The target is DNA polymerase III subunit chi from unclassified Betaproteobacteria.

Target sequence: MTRVDFYFNVSNQLSFACRLIRKVYYDSTINCWEPMLVFCSDKNKLNDFNELLYSFSSLDFLPHIEIGDQLEGKTPIILSQNPWIPVLPRRAKLLLNLDNKICQSFCSFDRVVELVGNMETEKLPAREKFVFYKNRGFEIHNHDIHGKA

Starting antibody Fv, with heavy and light chains each numbered sequentially: VH: DVQLQESGPSLVKPSQTLSLTCSVTGDSDRDYPWSWIRKFPGNRLEYMGYVNPKGNTVYNPSLKSRISITRDTSKNQYYLDLNSVTTEDTATYYCANGPARYWGQGTLVTVSA VL: DIVLTQSPATLSVTPGNSVSLSCRASQSIGKGLHWYQQKSHESPRLLIKAAKLRASGIPSRFSGSGSGTDFTLSINSVETEDFGMYFCQQMLEFPFTFGGGTKLEIK

A model of the two together, with the target as the first chain:
Amino acid sequence: MTRVDFYFNVSNQLSFACRLIRKVYYDSTINCWEPMLVFCSDKNKLNDFNELLYSFSSLDFLPHIEIGDQLEGKTPIILSQNPWIPVLPRRAKLLLNLDNKICQSFCSFDRVVELVGNMETEKLPAREKFVFYKNRGFEIHNHDIHGKA
Amino acid sequence: DVQLQESGPSLVKPSQTLSLTCSVTGDSDRDYPWSWIRKFPGNRLEYMGYVNPKGNTVYNPSLKSRISITRDTSKNQYYLDLNSVTTEDTATYYCANGPARYWGQGTLVTVSA
Amino acid sequence: DIVLTQSPATLSVTPGNSVSLSCRASQSIGKGLHWYQQKSHESPRLLIKAAKLRASGIPSRFSGSGSGTDFTLSINSVETEDFGMYFCQQMLEFPFTFGGGTKLEIK
């Protein structure tokens, strides 16, 4: 059953997402990695995140592609604008949701990560997601990062 | 800044084990994979293997079961053991972070009778 | 293993002129290519990450381009400190292989 992890007080959503992806990527091995999927319905935001994954750290290289690319079977990080995820050569087990709404295919994943920023405009959508998962009996884990970047 | 320093013998006899240490200082970001790379005479580079943050290793198949990469996180040290060396293992050995942005200074190891 | 073929093996240039170094991969590696410079008696230095992103401290006269199988490192107005070896490396699929290198030397 899908586990949901909420991260609260995230001062910069995209920067935090990059660091979380980096940790998951480095904790794996090349031949044992399980793909992770990043969902964002806003094309401009997804394009910004795509570039940021290459540039956020001069020390790192995080291989990533958009869904539909011929390298899907070889790339651990997959970006999607589409909430309905096609069958991948390796099943992605982690969903990182950059949207303020629920990703429709979230049940296909073992783990869903939700990020909640500091601003009041982000709190109502986050509460609606929390209530959605809670009312359906999903296991929810909360992480308060207290302005930790 | 990260500083890497390789240490170990500069001369090893055939059939012995080549053992090197990489000492890492100046970086609190230890969640990176750490790797060993060697450069042969004639400028050919070979990525030998790495150890990831969970302690799992990945080795170049060209080295078969001769290679071992280990770590001591309490000492901030990473080790290379290459068994049953031959003269073809003569090379400059580097430790590096996983993306290979920071390389050590390198240590030349000659395998000779 | 993914084979990287660098050409030319040696490139002679007069300082002030511009050059291009080629790296060709045996199969697509997307943008998973790095460029390194290695001068005599020094460790390799990362120049370009992910085909086109200059590493910190690298002069703007260095630029990278390409994706898939064909990659180029360009040096605009070569300076005397630029002479040495240049290697490409792919980081998509282990083992993370290197090209054979291009030696950049004074003409």
């Amino acid at each position: 059953m899908t586990r949901v992890d909420f991260y609260f007080n995230v001062s910069n959503q995209l920067s935090f997402a990059c660091r979380l992806i980096r940790k998951v990527y480095y904790d794996s091995t090349i031949n044992c990695w399980e793909p992770m999927l990043v969902f964002c319905s806003d094309k401009n935001k997804l394009n910004d995140f795509n570039e940021l994954l290459y540039s956020f750290s001069s020390l790192d290289f995080l291989p990533h592609i958009e869904i539909g690319d011929q390298l899907e079977g070889k790339t651990p990080i997959i970006l999607s604008q589409n909430p309905w995820i096609p069958v991948l050569p390796r099943r992605a087990k982690l969903l990182l949701n950059l949207d303020n709404k629920i990703c429709q295919s979230f049940c296909s994943f073992d783990r869903v990560v939700e990020l909640v920023g500091n601003m009041e405009t982000e709190k109502l959508p986050a509460r609606e997601k929390f209530v959605f998962y809670k009312n359906r009996g999903f296991e929810i884990h909360n992480h308060d990062i207290h302005g930790k970047a | 800044d990260v500083q890497l320093q390789e240490s170990g013998p500069s001369l090893v006899k055939p059939s012995q084990t080549l053992s090197l240490t990489c000492s890492v200082t100046g970086d609190s970001d230890r969640d990176y994979p750490w790797s060993w790379i060697r450069k042969f005479p004639g400028n050919r580079l070979e990525y030998m293997g790495y150890v990831n943050p969970k302690g799992n290793t990945v080795y170049n198949p060209s080295l078969k079961s001769r290679i071992s990469i280990t770590r001591d996180t309490s000492k901030n040290q990473y080790y290379l053991d290459l068994n049953s060396v031959t003269t073809e293992d003569t090379a400059t050995y580097y430790c590096a972070n996983g993306p290979a942005r920071y390389w050590g200074q390198g240590t030349l190891v000659t395998v000779s009778a | 293993d993914i084979v990287l073929t660098q050409s030319p093996a040696t490139l002679s240039v007069t300082p002030g002129n511009s050059v291009s170094l080629s790296c060709r991969a045996s199969q697509s590696i997307g943008k998973g290519l790095h460029w390194y410079q290695q001068k005599s008696h020094e460790s390799p230095r990362l120049l370009i990450k992910a085909a086109k992103l200059r590493a910190s401290g690298i002069p703007s006269r260095f630029s990278g381009s390409g994706s898939g199988t064909d990659f180029t490192l360009s040096i605009n107005s070569v300076e005397t400190e630029d002479f040495g070896m240049y290697f490409c490396q792919q980081m998509l699929e282990f083992p993370f292989t290197f090209g054979g290198g291009t030696k950049l030397e004074i003409k």

Every structure and outcome here is a computed view of the interface, not a laboratory measurement.

Is heavy Tyr32→Val + light Leu92→Glu + light Phe94→Trp predicted to bind more tightly or more loosely than the starting design, our first template?

Prediction: Far more loosely. In the template, heavy Tyr32 rests on target Leu59 and Asp60, light Leu92 on target Leu71, and light Phe94 on target Ile30. Shrinking, charging or enlarging these side chains could spoil their fit, but the mutant has no reliable pose to show how. The template stays.

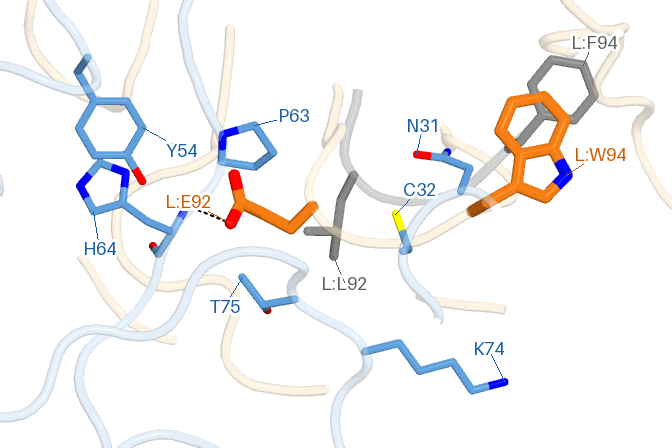
Light Leu92→Glu and Phe94→Trp with target Pro63, His64 and Lys74; in close-ups, old side chains are gray, new ones orange and target residues blue. Throughout, dashed lines are the polar contacts of just the one model drawn; some don't hold up in repeat predictions, and the text doesn't count them.

Which bin is predicted for heavy Asp31→Glu + heavy Tyr50→Phe + light Lys49→Pro + light Leu92→Tyr: stronger binder, weaker binder or no change?

Prediction: Much weaker binder. Light Lys49, a framework residue, hydrogen-bonds to the target backbone at Tyr54, Ser57 and Asp60, which proline cannot do. That is a plausible cause, though the mutant cannot be placed with confidence and also alters heavy Tyr50, on target Ile30. It is set aside.

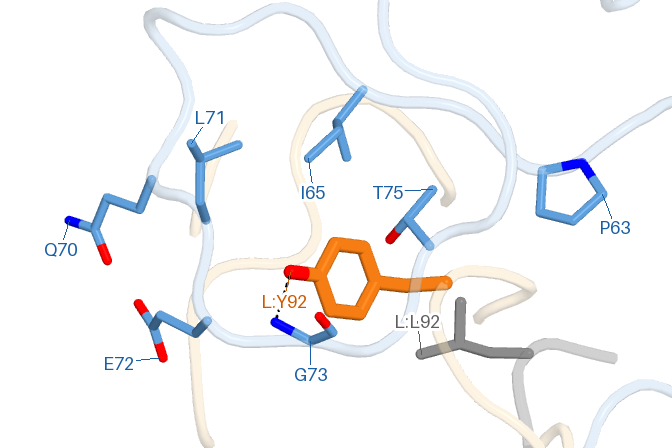
Light Leu92→Tyr with target Pro63, Ile65 and Leu71.

What is the expected binding outcome of heavy Asn56→Gly + heavy Arg101→Asn + heavy Tyr102→Val + light Lys49→Gln?

Prediction: Probably greatly diminished binding, so the template stays. Heavy Arg101 and Tyr102 lie against target Leu59, and the arginine bonds to target Ser58. Glutamine, shorter and uncharged, may not reproduce the backbone bonds of light Lys49. With no dependable pose, the cause remains open.

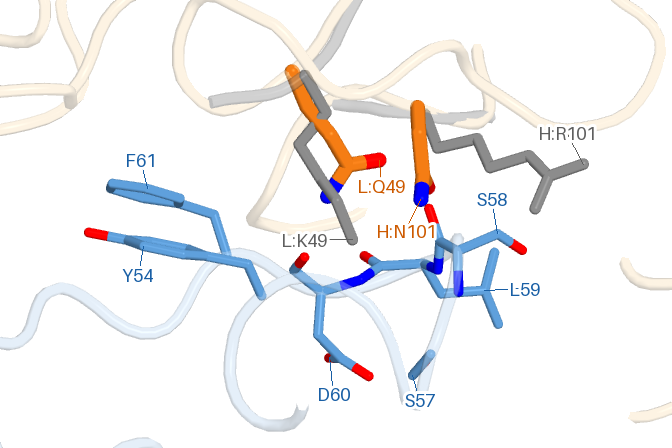
Light Lys49→Gln and heavy Arg101→Asn, laid onto the earlier pose, with target Tyr54 and Ser57 through Phe61.

Can heavy Arg101→Gly + light Leu92→Ile be regarded as beneficial for predicted binding?

Prediction: Yes, and this becomes the template. Heavy Gly101, in CDR-H3, gives up the bond to target Ser58 and only grazes Leu59. Light Ile92 leaves target Leu71 to brush Pro63 and Lys74. Heavy Asn52 gains a bond to the backbone of target Tyr26. The direct contacts hardly explain the gain; perhaps removing the long arginine lets the binder settle better.

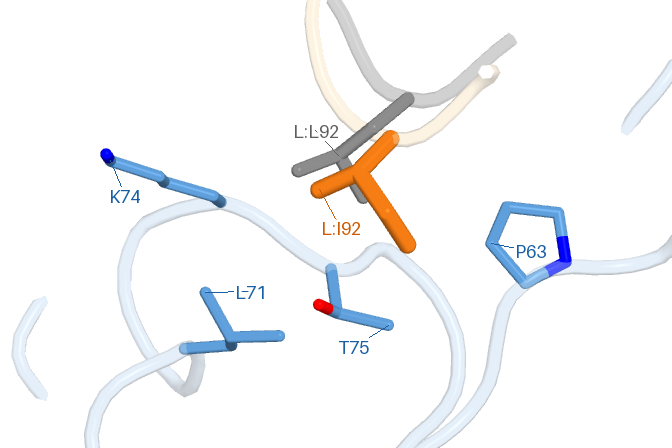
Light Leu92→Ile with target Pro63, Leu71 and Lys74.

Is heavy Tyr32→His + heavy Tyr50→Trp likely to harm predicted binding?

Prediction: No, it is likely beneficial, and both mutations are kept. In CDR-H1, heavy His32 trades tyrosine's packing on target Tyr26 and Leu59 for a hydrogen bond to the Asp60 carboxylate. In CDR-H2, heavy Tyr50 was only skimming target Thr29, whereas tryptophan's broader ring covers Tyr25, Tyr26 and Ile30. Either the polar pairing or the aromatic packing could be responsible.

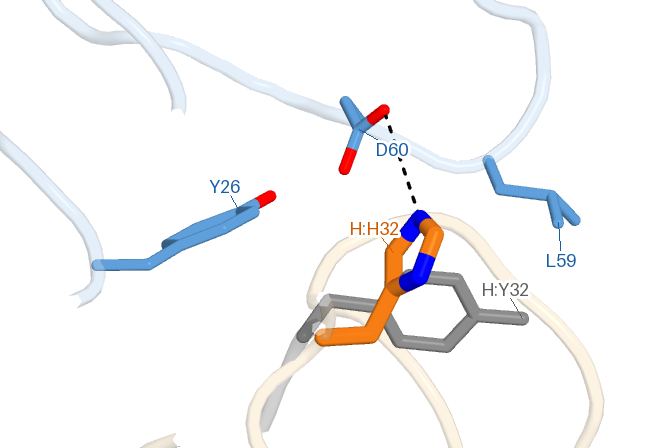
Heavy Tyr32→His with target Tyr26, Leu59 and Asp60.

Is heavy Pro99→Asn + light Gly32→His + light Ala55→Met predicted to bind more tightly or more loosely than the template?

Prediction: More tightly, making it the new template. Heavy Pro99 packed against target Tyr26, Asp60 and Phe61. Asparagine keeps the latter two and bonds to the backbone of Leu59 and Asp60, suggesting that this loop welcomes hydrogen-bond donors, which proline lacks. Light His32 fills space beside target Phe61 and Pro63 and bonds to the His64 backbone. Light Met55 reaches target Ser58, where alanine made no lasting contact.

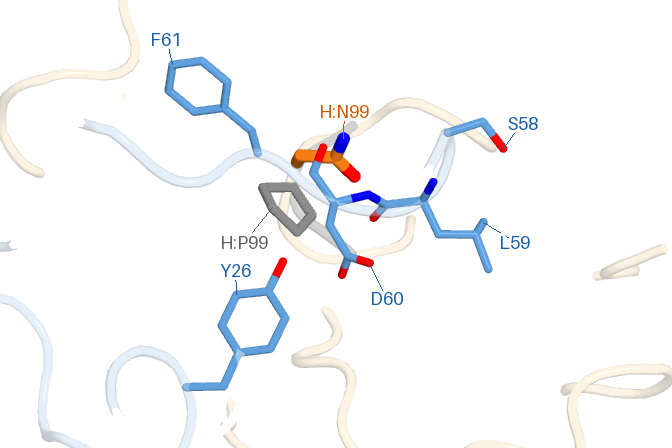
Heavy Pro99→Asn with target Tyr26, Leu59, Asp60 and Phe61.

Sort heavy Asn52→Ser + light Ile29→Val + light Gly30→Ser + light Glu93→Leu by predicted binding: stronger, weaker or no change.

Prediction: Stronger, and the whole set carries forward. Heavy Ser52 exchanges bonds to the target backbone from Tyr26 to Ser28 for packing on Tyr26. Light Leu93 replaces a salt bridge to target Lys74 with nonpolar contact, while light residues 29 and 30 stay peripheral. Elsewhere, heavy Asp31 gains a salt bridge to target Arg22, and heavy Asn56 bonds to the target Asp27 backbone. The smaller serine may allow a better seat on this helix.

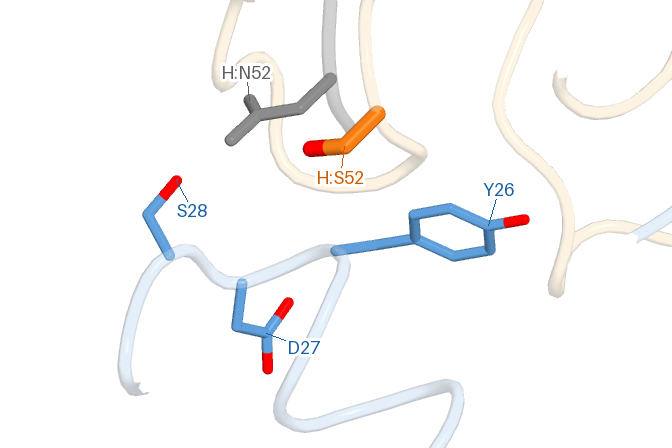
Heavy Asn52→Ser with target Tyr26, Asp27 and Ser28.

What binding outcome is expected from heavy Ser52→Ile + heavy Lys54→Arg + light Lys49→Leu?

Prediction: Probably far weaker binding, so the template is retained. Light Leu49 still touches target Phe61 but cannot make lysine's backbone bonds. Heavy Arg54 keeps the salt bridge to target Asp27 yet approaches the like-charged Lys23. Heavy Ile52 stays on target Tyr26, and heavy His32 loses its bond to target Asp60. Every replacement of light Lys49 so far accompanies a large drop, suggesting that its amine matters.

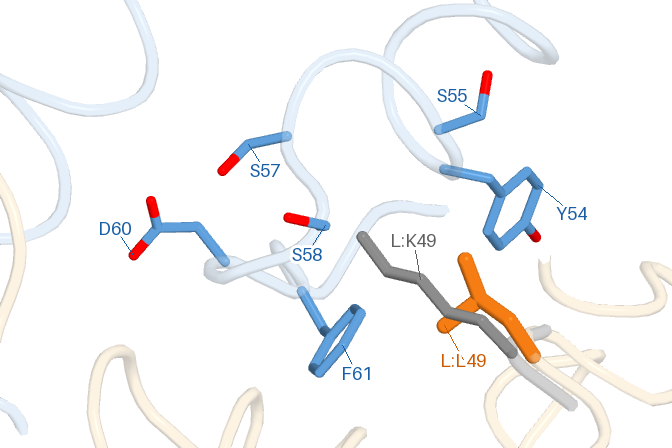
Light Lys49→Leu with target Tyr54, Ser57, Asp60 and Phe61.

Does heavy Asn99→Arg + light Met91→Ile benefit predicted engagement of the target?

Prediction: No, it is detrimental and is not kept. Heavy Arg99 forms a salt bridge with target Asp60 and bonds to Tyr25, but loses the template asparagine's bonds to Tyr26 and the Leu59 backbone. Heavy His32 also lets go of target Asp60. Light Ile91 packs on target Phe61, as methionine did. The new charge pair apparently cannot repay the disrupted network.

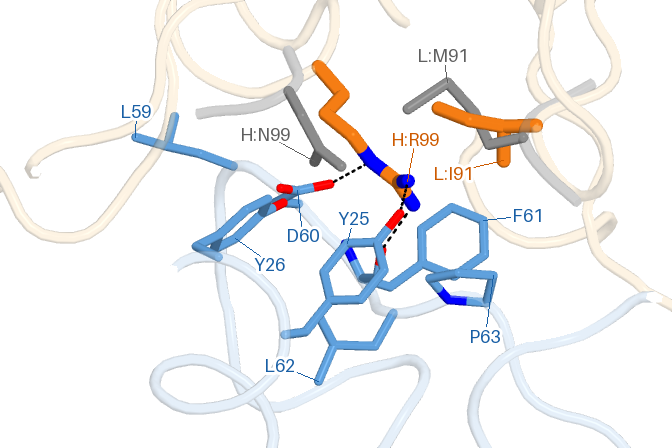
Heavy Asn99→Arg and light Met91→Ile with target Tyr25, Tyr26, Asp60 and Phe61.

Is heavy Pro33→Trp + light Gln27→Glu likely to be harmful to predicted binding?

Prediction: Yes, likely very harmful; the template stands. Heavy Trp33 extends proline's contact with target Tyr26 to Tyr25, and light Glu27 turns a faint contact with target Lys74 into a salt bridge. However, heavy Asp31, His32 and Trp50 lose their holds on target Arg22, Asp60 and Tyr25, respectively. The large ring may displace its neighbours.

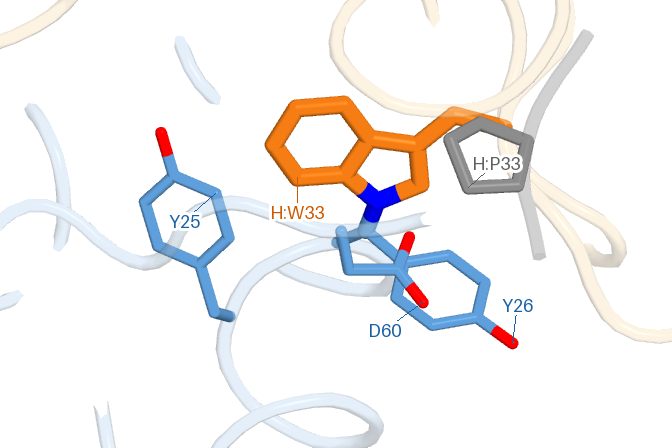
Heavy Pro33→Trp with target Tyr25, Tyr26 and Asp60.

Should heavy Ser52→Phe + light Leu53→Phe bind more tightly or more loosely than the template?

Prediction: Much more loosely, and it is dropped. Heavy Phe52 covers target Tyr25 as well as Tyr26, but heavy Trp50 loses both rings and heavy Asn56 loses the target Asp27 backbone. Light Phe53 keeps leucine's contact with target Tyr54 but not Ser55. Alongside the isoleucine mutant, this suggests limited room at heavy 52.

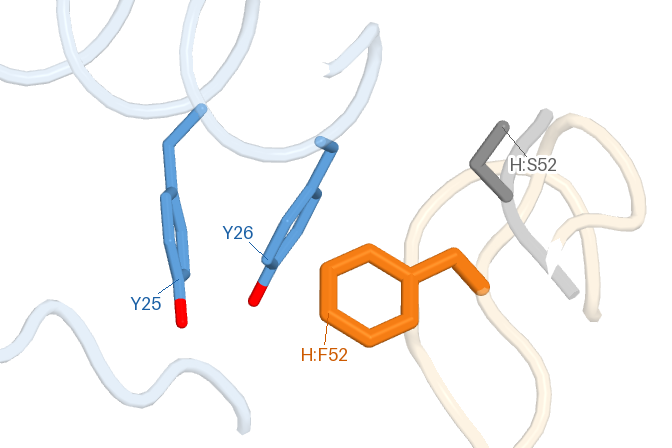
Heavy Ser52→Phe with target Tyr25 and Tyr26.

Where does heavy Asp31→Arg + light Leu93→Phe fall in predicted binding: stronger, weaker or unchanged?

Prediction: Weaker, leaving the template in place. Reversing the charge at heavy 31 removes the salt bridge to target Arg22 and puts a positive group near both Arg19 and Arg22, so repulsion is a likely contributor. Light Phe93 adds target Leu71 to its Lys74 contact, while light Ile92 shifts from target Pro63 to Thr75.

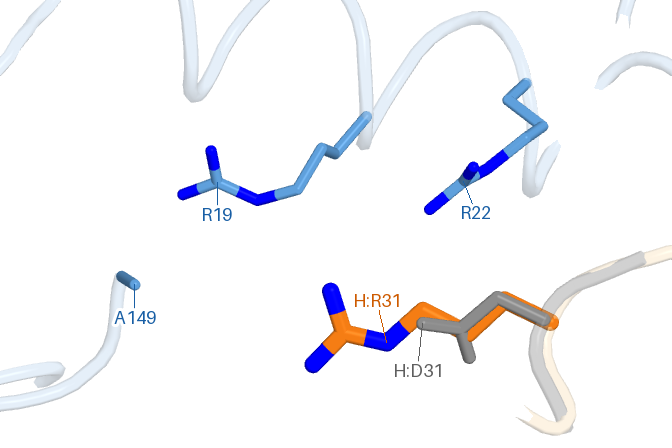
Heavy Asp31→Arg with target Arg19 and Arg22.

What is the expected binding outcome of heavy Lys54→Asn + heavy Asn97→Phe + light Leu53→Asn?

Prediction: Probably about unchanged, so the template stays. Heavy Asn54 replaces the salt bridge to target Asp27 with hydrogen bonds to its side chain and backbone. Heavy Phe97 rests on target Leu59, as asparagine did, and light Asn53 withdraws from target Ser55 and nearly from Tyr54. These positions may be tolerant, or gains and losses may cancel.

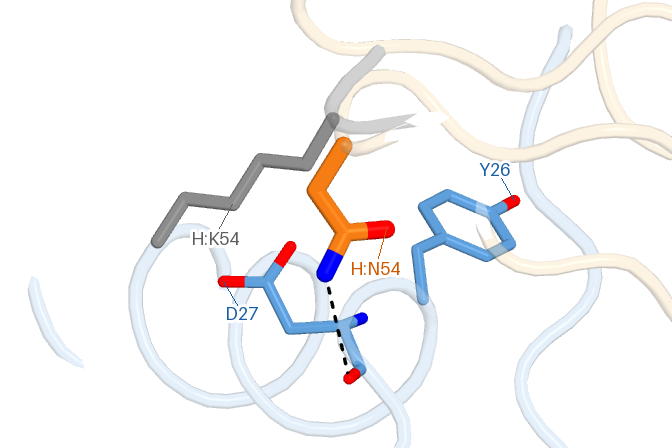
Heavy Lys54→Asn with target Tyr26 and Asp27.

Can heavy Gly101→Tyr + light Lys31→Val + light His34→Tyr + light Leu93→Glu be counted as beneficial for predicted binding?

Prediction: No, it is strongly detrimental and is discarded. The template's heavy Gly101 makes a backbone-to-backbone bond with target Leu59, which tyrosine loses. Light Val31 largely gives up target Tyr54, light Tyr34 stays on target Phe61, and light Glu93 fails to restore the earlier salt bridge to target Lys74. Heavy His32 and Asn99 also lose their bonds to target Asp60 and Tyr26, so the damage appears widespread.

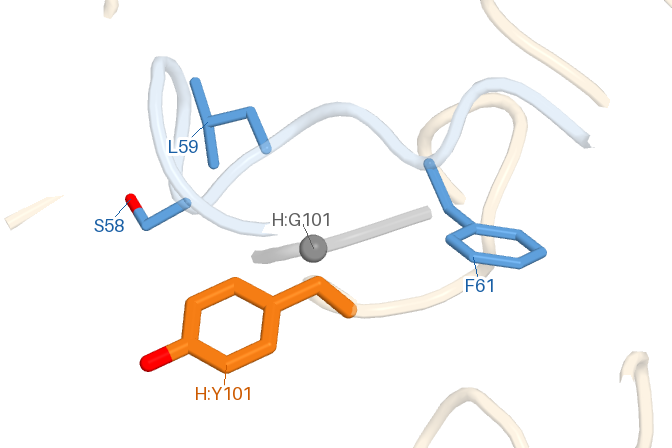
Heavy Gly101→Tyr with target Ser58, Leu59 and Phe61.

Is heavy Gly98→Trp + light Lys31→Trp likely to hurt predicted binding?

Prediction: Yes, likely severely, and the template is unchanged. Heavy Gly98 sits at the edge of contact with target Leu59 and Asp60, and light Lys31 lies on target Tyr54. Tryptophan might crowd either site, but no trustworthy pose emerges to confirm that.

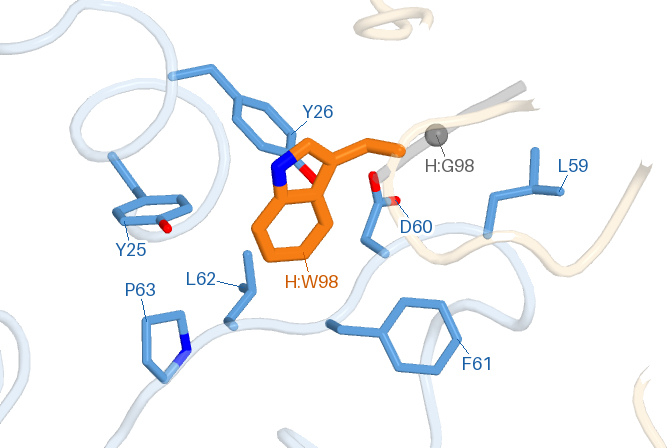
Heavy Gly98→Trp, laid onto the earlier pose, with target Tyr26, Leu59, Asp60 and Phe61.

Is heavy Gly98→Lys + heavy Asn99→Asp predicted to hold the target more tightly or more loosely than the template?

Prediction: Far more loosely; neither mutation is kept. Heavy Lys98 reaches target Tyr25, Tyr26 and the Phe61 backbone, but heavy Asp99 puts a negative charge beside target Asp60 and loses the bonds to Tyr26 and Leu59. Heavy Asp31, His32 and Gly101 lose their polar links too. Repulsion and a reshaped CDR-H3 may both contribute.

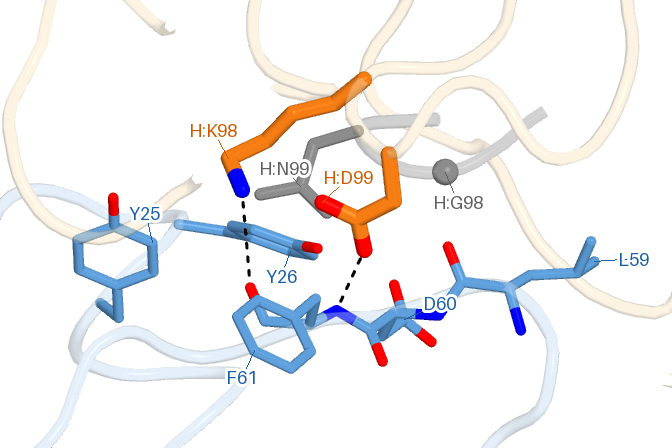
Heavy Asn99→Asp and Gly98→Lys with target Tyr25, Tyr26, Asp60 and Phe61.

Which predicted bin suits heavy Pro33→Leu + heavy Gly98→Ile + heavy Ala100→Gly + light Leu53→Met: stronger binder, weaker binder or no change?

Prediction: Much weaker binder, so the template stays. Heavy Leu33 keeps target Tyr26 and heavy Ile98 presses on target Asp60, while heavy Gly100 drifts out of contact and light Met53 loses target Ser55. Heavy Trp50 and Ser52 both come off target Tyr26. As in earlier mutants, added bulk at heavy 33 or 98 may unseat the surrounding contacts.

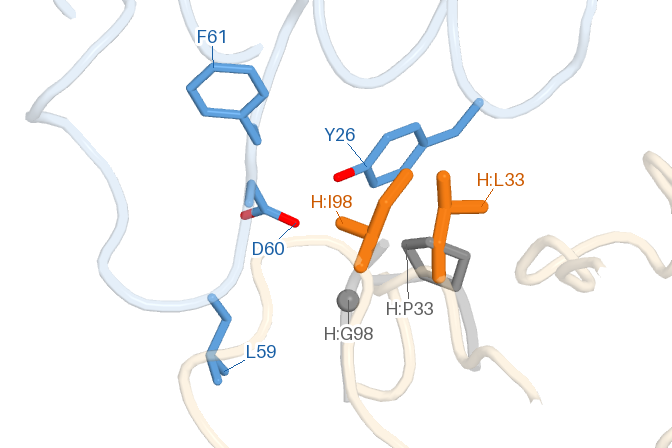
Heavy Gly98→Ile and Pro33→Leu, with the old binder laid onto the new pose, beside target Tyr26, Leu59, Asp60 and Phe61.

The best design overall is the template completed by heavy Asn52→Ser + light Ile29→Val + light Gly30→Ser + light Glu93→Leu. It has a confidently modelled interface and is predicted to bind far better than the starting design.

Final sequence: VH: DVQLQESGPSLVKPSQTLSLTCSVTGDSDRDHPWSWIRKFPGNRLEYMGWVSPKGNTVYNPSLKSRISITRDTSKNQYYLDLNSVTTEDTATYYCANGNAGYWGQGTLVTVSA VL: DIVLTQSPATLSVTPGNSVSLSCRASQSVSKHLHWYQQKSHESPRLLIKAAKLRMSGIPSRFSGSGSGTDFTLSINSVETEDFGMYFCQQMILFPFTFGGGTKLEIK

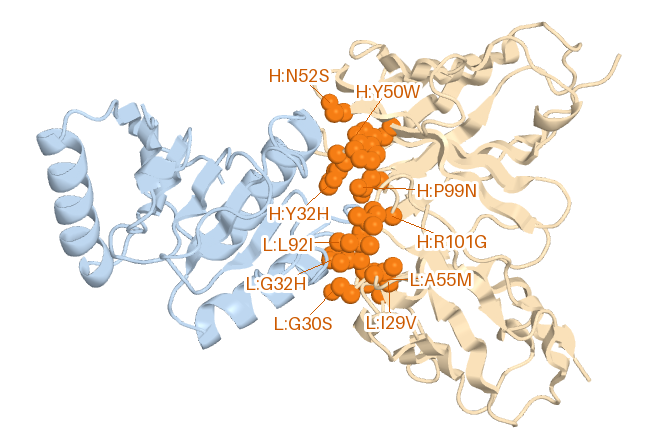
The final complex, with the target pale blue, the binder pale orange and side chains that differ from the start as orange spheres.

What does this target want from a binder? Along its loop from Ser57 to His64, the predictions favor hydrogen-bond partners: light Lys49, light His32 and heavy Asn99 for the backbone, and heavy His32 for the Asp60 side chain. Heavy Gly101 allows a backbone bond to target Leu59, while light His34, Leu46 and Met91 pack around target Phe61.

On the target helix bearing Arg22, Tyr25, Tyr26 and Asp27, they favor an acid at heavy 31, a broad aromatic at heavy 50 flanked by compact Pro33 and Ser52, and a hydrogen-bond donor at heavy 54. Light Lys31, Ala50 and Leu53 cover target Tyr54, and nonpolar light Ile92 and Leu93 meet target Pro63 and Lys74.

The predictions disfavor replacing light Lys49, adding bulk at heavy 33, 52, 98 or 101, and placing charge at heavy 99 or positive charge at heavy 31. Because the mutations came in groups, these preferences are inferences. Across them, a new contact seldom seems worth disturbing the existing network around target Tyr26 and Asp60.